The target is the ferredoxin subunit of a toluene monooxygenase system from Hyphomicrobiales.

Target sequence: MTASDDLVWEPLDDVADLEVGDRREVSLASGKLVLVMRTEDGLHASCADCPHQDTPLAEGMLDGSVLTCPVHFWQWDVTTGEPLGVAELPLEIFQLRQEGGRWMIGTRP

Starting minibinder sequence: SPEQLAELRRLLEEELRLQIQIEIVHRRIEELKRRLKAEGSGEIERMIEEAERREEELARRFMRVYERHLALKAKIARQ

Structure prediction before any mutation:
Amino acid sequence: MTASDDLVWEPLDDVADLEVGDRREVSLASGKLVLVMRTEDGLHASCADCPHQDTPLAEGMLDGSVLTCPVHFWQWDVTTGEPLGVAELPLEIFQLRQEGGRWMIGTRP
Amino acid sequence: SPEQLAELRRLLEEELRLQIQIEIVHRRIEELKRRLKAEGSGEIERMIEEAERREEELARRFMRVYERHLALKAKIARQ
């Protein structure tokens, strides 16, 4: 886990309408691409591309907290980034917080 | 129900079995692609194409099982 003092925080806009079970690729003001996912327990954000291959994870499937890559079906728990089943690499999960009613995302420089 | 939960477990087990088969074929394809770069061969190209067709078949089978898994979860949630 990375301490928040090591992170670059920027706005994460246009995610308020994301329904449970949906995910959306978002381009941050910094130019970074992230995947935002809504589960029953809240919002989660990860890198946009599958760490196994460079497949956009927005094309994948979200079921509960389990994200499945659509090409080779690697899976992760999106709350922690923990690989599941045959997946051998973790999924990077970014910290989210609300500041003044606006979502913010913390990424590494 | 106990029967529905048992079926869900069977579907999850089949998903894992297919994921393992897909990973094996994927690693073979990666190995063949490395050989193709080193040796450049029409035979290696054909072996890659055959393995890619096998991978696609496995992926289609995975998606069928996965869709049954989702449908069953939705049915359980309505009860």

All structures here are computed models of the complex, and all binding outcomes are predictions rather than measurements.

## Step 1

What do E55A, M63L and Y66F, all on binder helix 2, do to the starting design?

Result: The modelled interface deteriorates sharply, and the start remains the baseline. Leu63 and Phe66 keep their hydrophobic contacts, but Ala55 cannot hydrogen-bond to target His72 as glutamate does. Binder His26 also loses its bonds to target His52 and Gln53, suggesting a disturbed polar network.

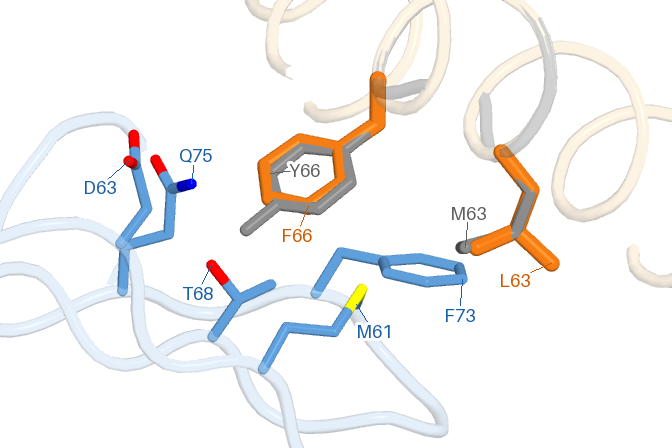
M63L and Y66F, old side chains gray and new ones orange, with target Met61 and Phe73 among the residues in blue. Here and below, any dashes link polar atoms that lie close in one sampled model; the text goes by what most predictions agree on, which may be fewer bonds.

## Step 2

How do two conservative mutations fare, E23N on helix 1 and K73R on helix 2?

Result: They score far below the baseline and are dropped. The shorter Asn23 loses the hydrogen bond to target Trp74. Arg73, though still positive, only grazes target Asp63, where lysine forms a salt bridge.

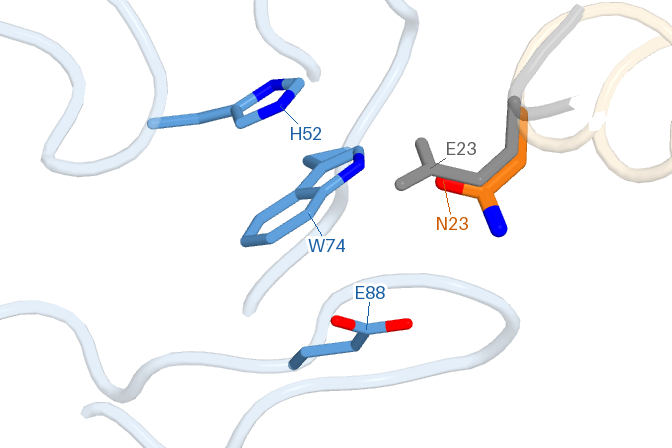
E23N beside target Trp74 and Glu88.

## Step 3

What if helix 1 takes E23M and E30K?

Result: Predicted binding is about the same, and the baseline stays. Met23 gives up the bond to target Trp74 but removes a negative charge near target Glu88, effects that may cancel. Lys30 loses a marginal contact with target Gln53.

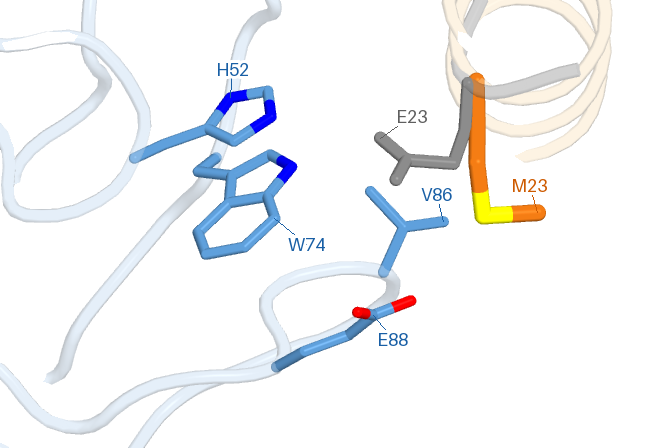
E23M with target Trp74, Val86 and Glu88.

## Step 4

And if E23M comes with K33E on helix 1 and L70E on helix 2?

Result: The calculation strongly disfavors the trio, which is discarded. The binder cannot be placed reliably. Since Met23 is tolerated in step 3 and Lys33 has no stable target contact, suspicion falls on Glu70, an acid where leucine rests against the negative target Asp63.

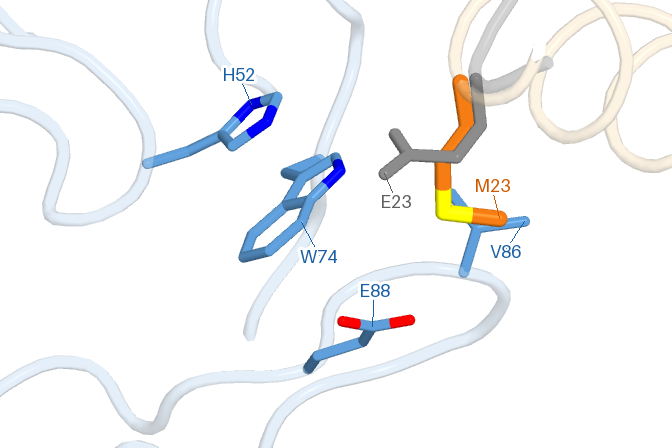
E23M laid onto the baseline pose, near target Trp74 and Glu88.

## Step 5

Does it help to enlarge a helix 1 residue with I22Y and shrink a helix 2 residue with Y66V?

Result: This is a much poorer predicted binder, and neither mutation stays. No dependable pose emerges. Tyrosine may crowd the spot where Ile22 meets target His72 and Phe73, while valine may fall short of target Met61.

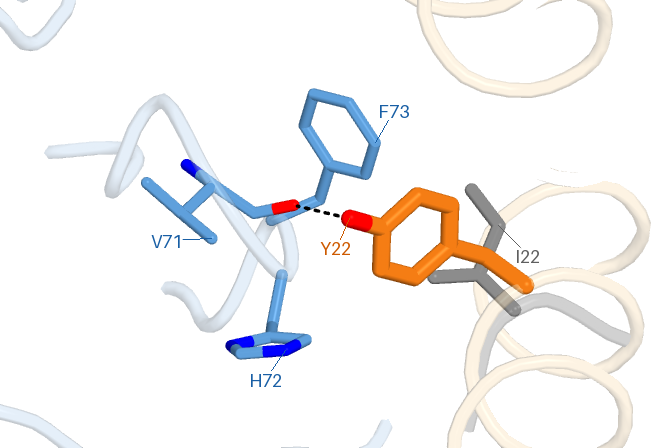
I22Y next to target Val71, His72 and Phe73.

## Step 6

What follows from R27Y on helix 1, with F62L and L70R on helix 2?

Result: The set is predicted to diminish binding greatly and is rejected. It removes Arg27's salt bridge to target Glu88, the Phe62 ring against target Phe73, and the leucine beside target Asp63. With the new pose uncertain, blame cannot be apportioned.

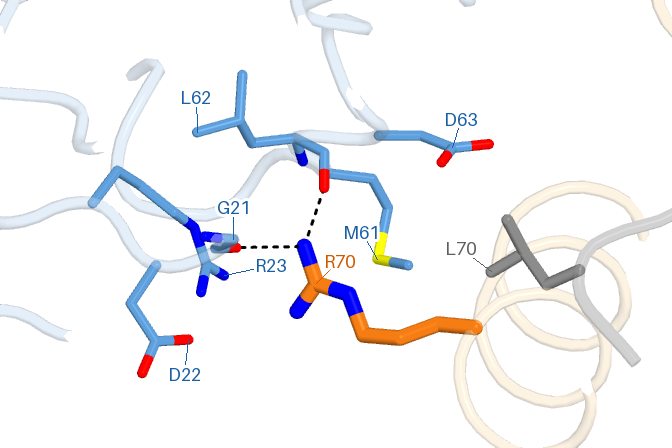
L70R with target Arg23, Leu62 and Asp63.

## Step 7

How does helix 2 respond to Y66M and H69K?

Result: The variant scores below the baseline, which stands. Yet contacts are gained: Lys69 forms a salt bridge with target Asp63, Met66 retains target Met61, and both Met66 and binder Phe62 reach target Thr68. These contacts do not explain the decline.

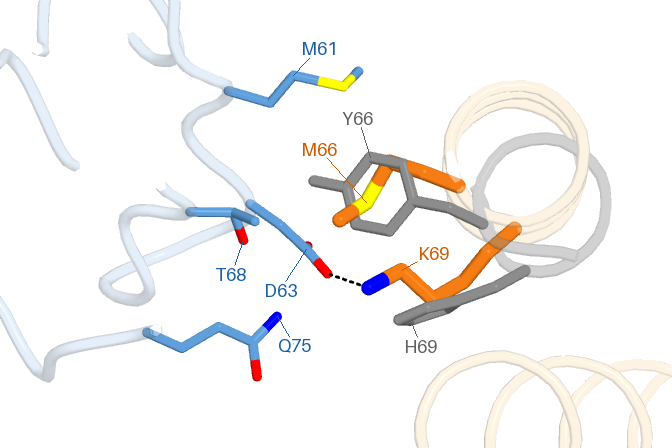
Y66M and H69K near target Met61, Asp63 and Thr68.

## Step 8

What about Q19E and I22H, a turn apart on helix 1?

Result: The pair is heavily disfavored by the calculation and is set aside. The model finds no convincing placement. Gln19 hydrogen-bonds to target Gln75 and the target Phe73 backbone, and glutamate lacks its amide donor. His22 also brings polarity to a spot that may prefer a hydrocarbon.

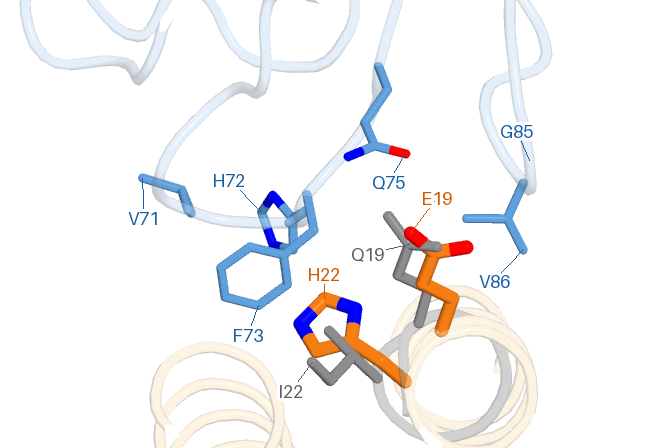
Q19E and I22H with target His72, Phe73 and Gln75.

## Step 9

Where do E30R on helix 1 and M63E on helix 2 leave the design?

Result: It scores far below the baseline, so nothing carries forward. Its pose is unresolved. Binder Glu30 is peripheral, but binder Met63 lies against target Met61 and Phe73, where burying a charge is probably costly.

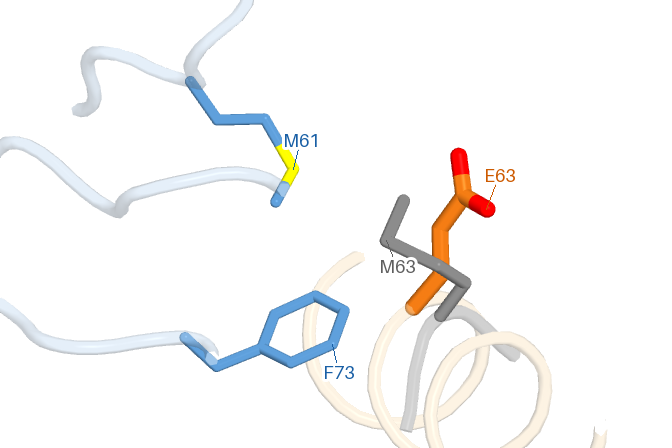
M63E beside target Met61 and Phe73.

## Step 10

What happens when E23Q and H26D move a negative charge along helix 1?

Result: The modelled interface improves, and this becomes the baseline. Gln23 keeps the bond to target Trp74, replaces likely repulsion from target Glu88 with a hydrogen bond, and adds another to the target Val86 backbone. Asp26 makes less packing contact than histidine but still bonds to target His52, Gln53 and His72. Either mutation could contribute.

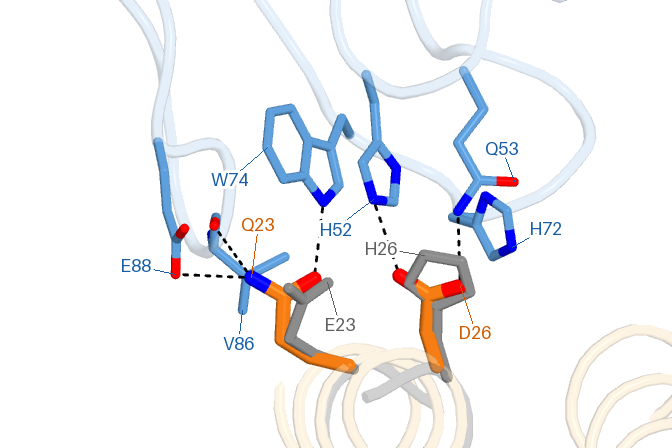
H26D and E23Q among target His52, Gln53, His72, Trp74, Val86 and Glu88.

## Step 11

How do two smaller side chains fare, Q23V on helix 1 and F62L on helix 2?

Result: They make a far poorer predicted binder and are dropped. Val23 touches target Val86 but cannot make glutamine's hydrogen bonds, while Leu62 still meets target Phe73. The binder shifts, gaining helix 2 contacts but losing Gln19's hydrogen bonds and Ile22's contact with target His72.

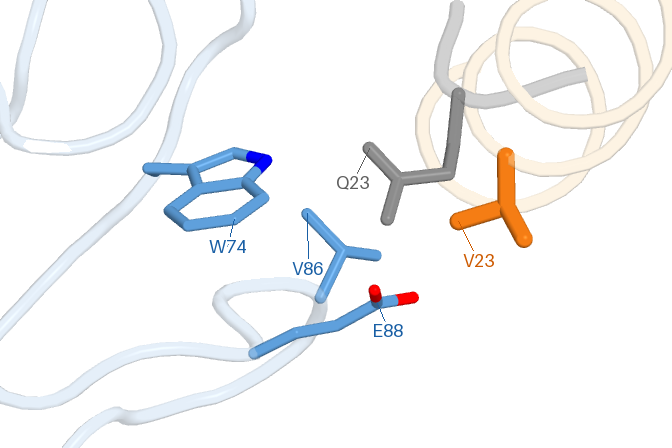
Q23V near target Trp74, Val86 and Glu88.

## Step 12

What if R27K preserves a charge on helix 1 while E55R reverses one on helix 2?

Result: The modelled interface deteriorates badly, and the baseline holds. Lys27 keeps the salt bridge to target Glu88, but position 55 switches from target His72 to the target Val71 backbone. Binder Ile22, Gln23 and Asp26 also lose interactions, so the disturbance appears to spread.

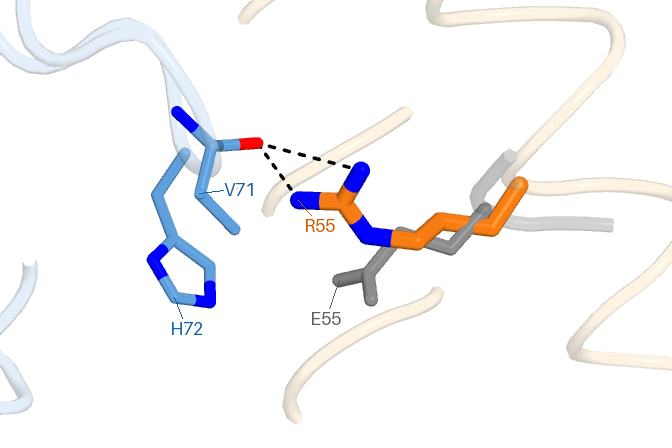
E55R with target Val71 and His72.

## Step 13

What comes of I20L on helix 1, plus H69R and L70I on helix 2?

Result: Together they are predicted to boost binding, and all three join the baseline. Leu20 settles against target Val86, which isoleucine only brushes. Arg69 gains a salt bridge to target Asp63, and Ile70 maintains the packing there. These gains apparently outweigh binder Gln23's lost bond to target Trp74.

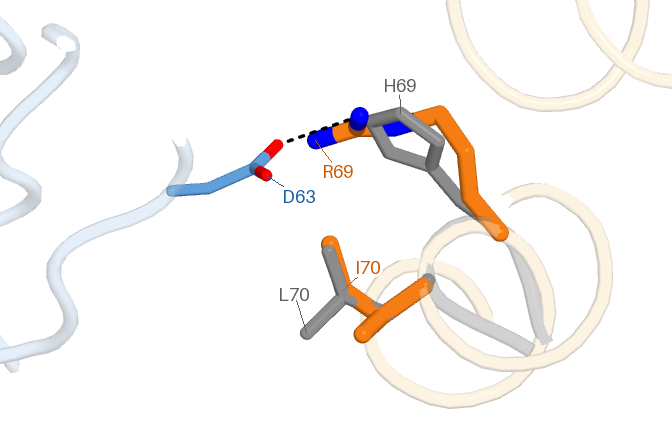
L70I and H69R around target Asp63.

## Step 14

Do E55H and Y66V on helix 2 help or hurt?

Result: The calculation strongly disfavors them, and neither is kept. No trustworthy pose is found. The glutamate that bonds to target His72 is gone, as is the ring against target Met61. Both variants carrying Y66V fare badly, though neither isolates it.

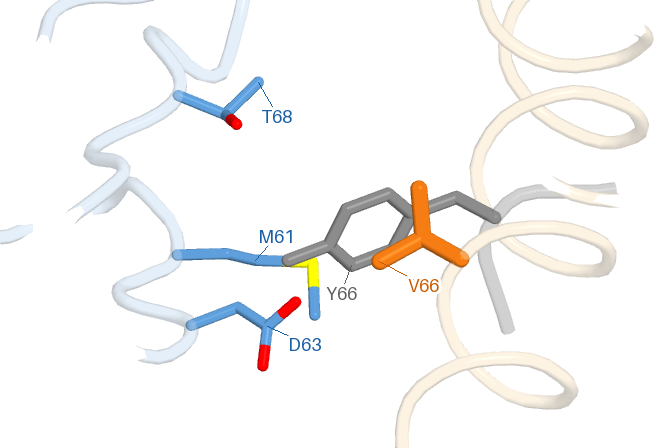
Y66V near target Met61, Asp63 and Thr68.

## Step 15

What is the effect of Q19I and D26E on helix 1, with K73R on helix 2?

Result: Predicted binding diminishes steeply, leaving the baseline unchanged. The placement is unreliable, so reasons are tentative. Ile19 cannot make glutamine's hydrogen bonds, Glu26 may be too long for the site at target His52 and His72, and Arg73 may again miss target Asp63.

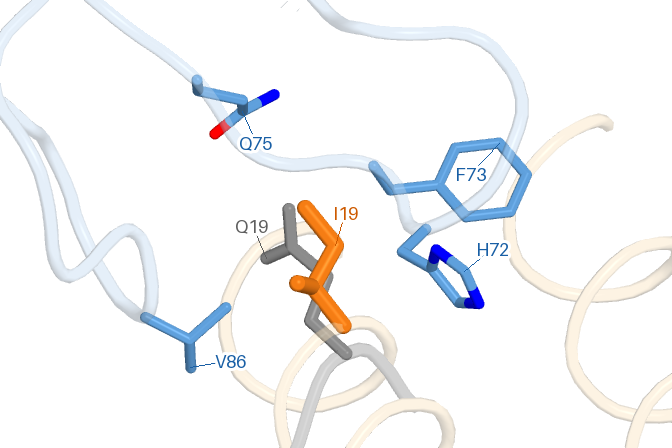
Q19I with target Phe73, Gln75 and Val86.

## Step 16

How about Q19Y and Q23A on helix 1, alongside I70N on helix 2?

Result: This variant scores far below the baseline and is discarded. Its position on the target is uncertain. Ala23 cannot bond to target Val86 and Glu88 as glutamine does, Tyr19 may be too bulky near target Gln75, and Asn70 replaces a hydrophobic contact with target Asp63.

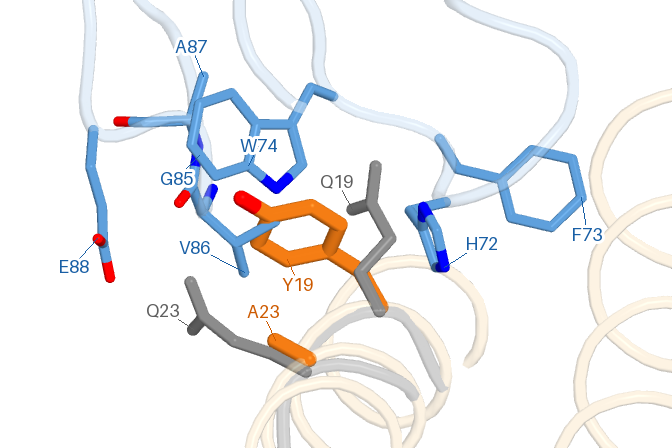
Q19Y and Q23A laid onto the baseline pose, with target Phe73, Trp74, Val86 and Glu88.

## Step 17

What if helix 2 loses one ring through F62I and gains another through I70Y?

Result: The exchange gives a much poorer predicted binder and is not adopted. No clear pose emerges. Ile62 may cover target Phe73 less well than phenylalanine does, and Tyr70 may crowd target Asp63.

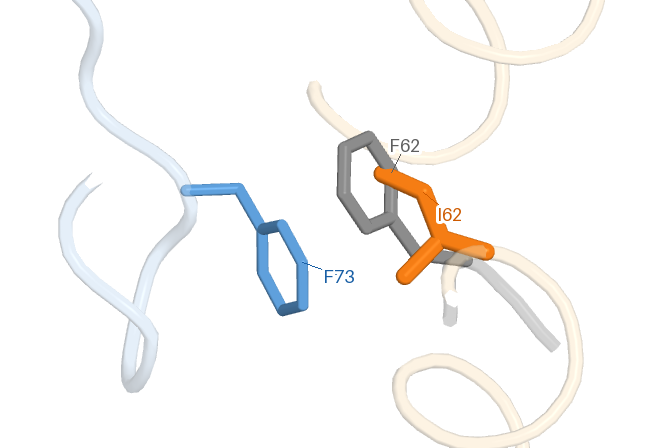
F62I beside target Phe73.

## Step 18

What does removing two helix 1 charges, through E13A and E30Q, do?

Result: The pair is favored by the calculation and enters the baseline. Before and after, position 13 has no stable target contact and position 30 only skims target Gln53, so contacts do not explain the gain. Less negative charge facing an acidic target is one possibility.

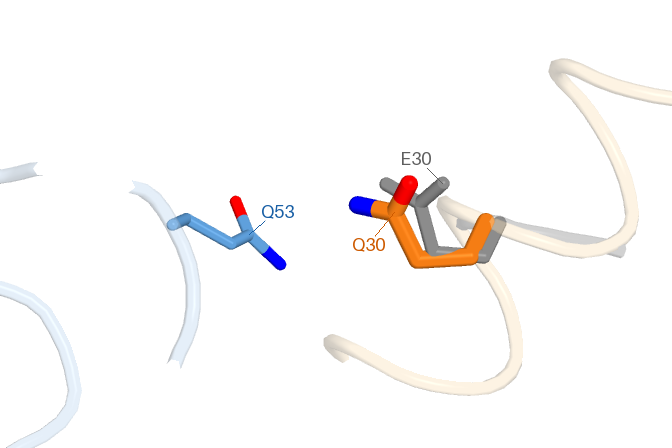
E30Q near target Gln53.

## What the predictions favor

The best design carries E13A, I20L, E23Q, H26D, E30Q, H69R and L70I. It scores far above the start, and its interface is predicted with confidence.

Final sequence: SPEQLAELRRLLAEELRLQLQIQIVDRRIQELKRRLKAEGSGEIERMIEEAERREEELARRFMRVYERRIALKAKIARQ

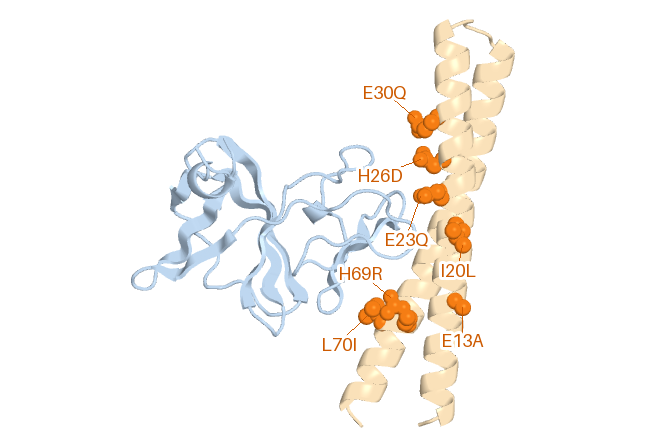
The final complex, with the target pale blue, the binder pale orange and side chains that differ from the start as orange spheres.

On helix 1, the predictions favor well-matched polar groups: Gln19 for target Gln75 and the Phe73 backbone, Gln23 for target Glu88 and the Val86 backbone, and Asp26 for target His52, Gln53 and His72.

They also favor hydrophobic cover. Binder Ile22, Ala59, Phe62 and Met63 surround target Phe73, binder Met63 and Tyr66 meet target Met61, and binder Leu20 rests on target Val86. Target Asp63 pairs with the binder's positive Arg69 and Lys73, with Ile70 alongside.

The calculation disfavors variants that replace binder Gln19, Ile22, Glu55 or Lys73, remove the rings at 62 or 66, or put acids at 63 or 70. Because these mutations all come in combinations, each preference is an inference, but together they favor keeping the hydrophobic patch intact while matching the charges and hydrogen bonds around it.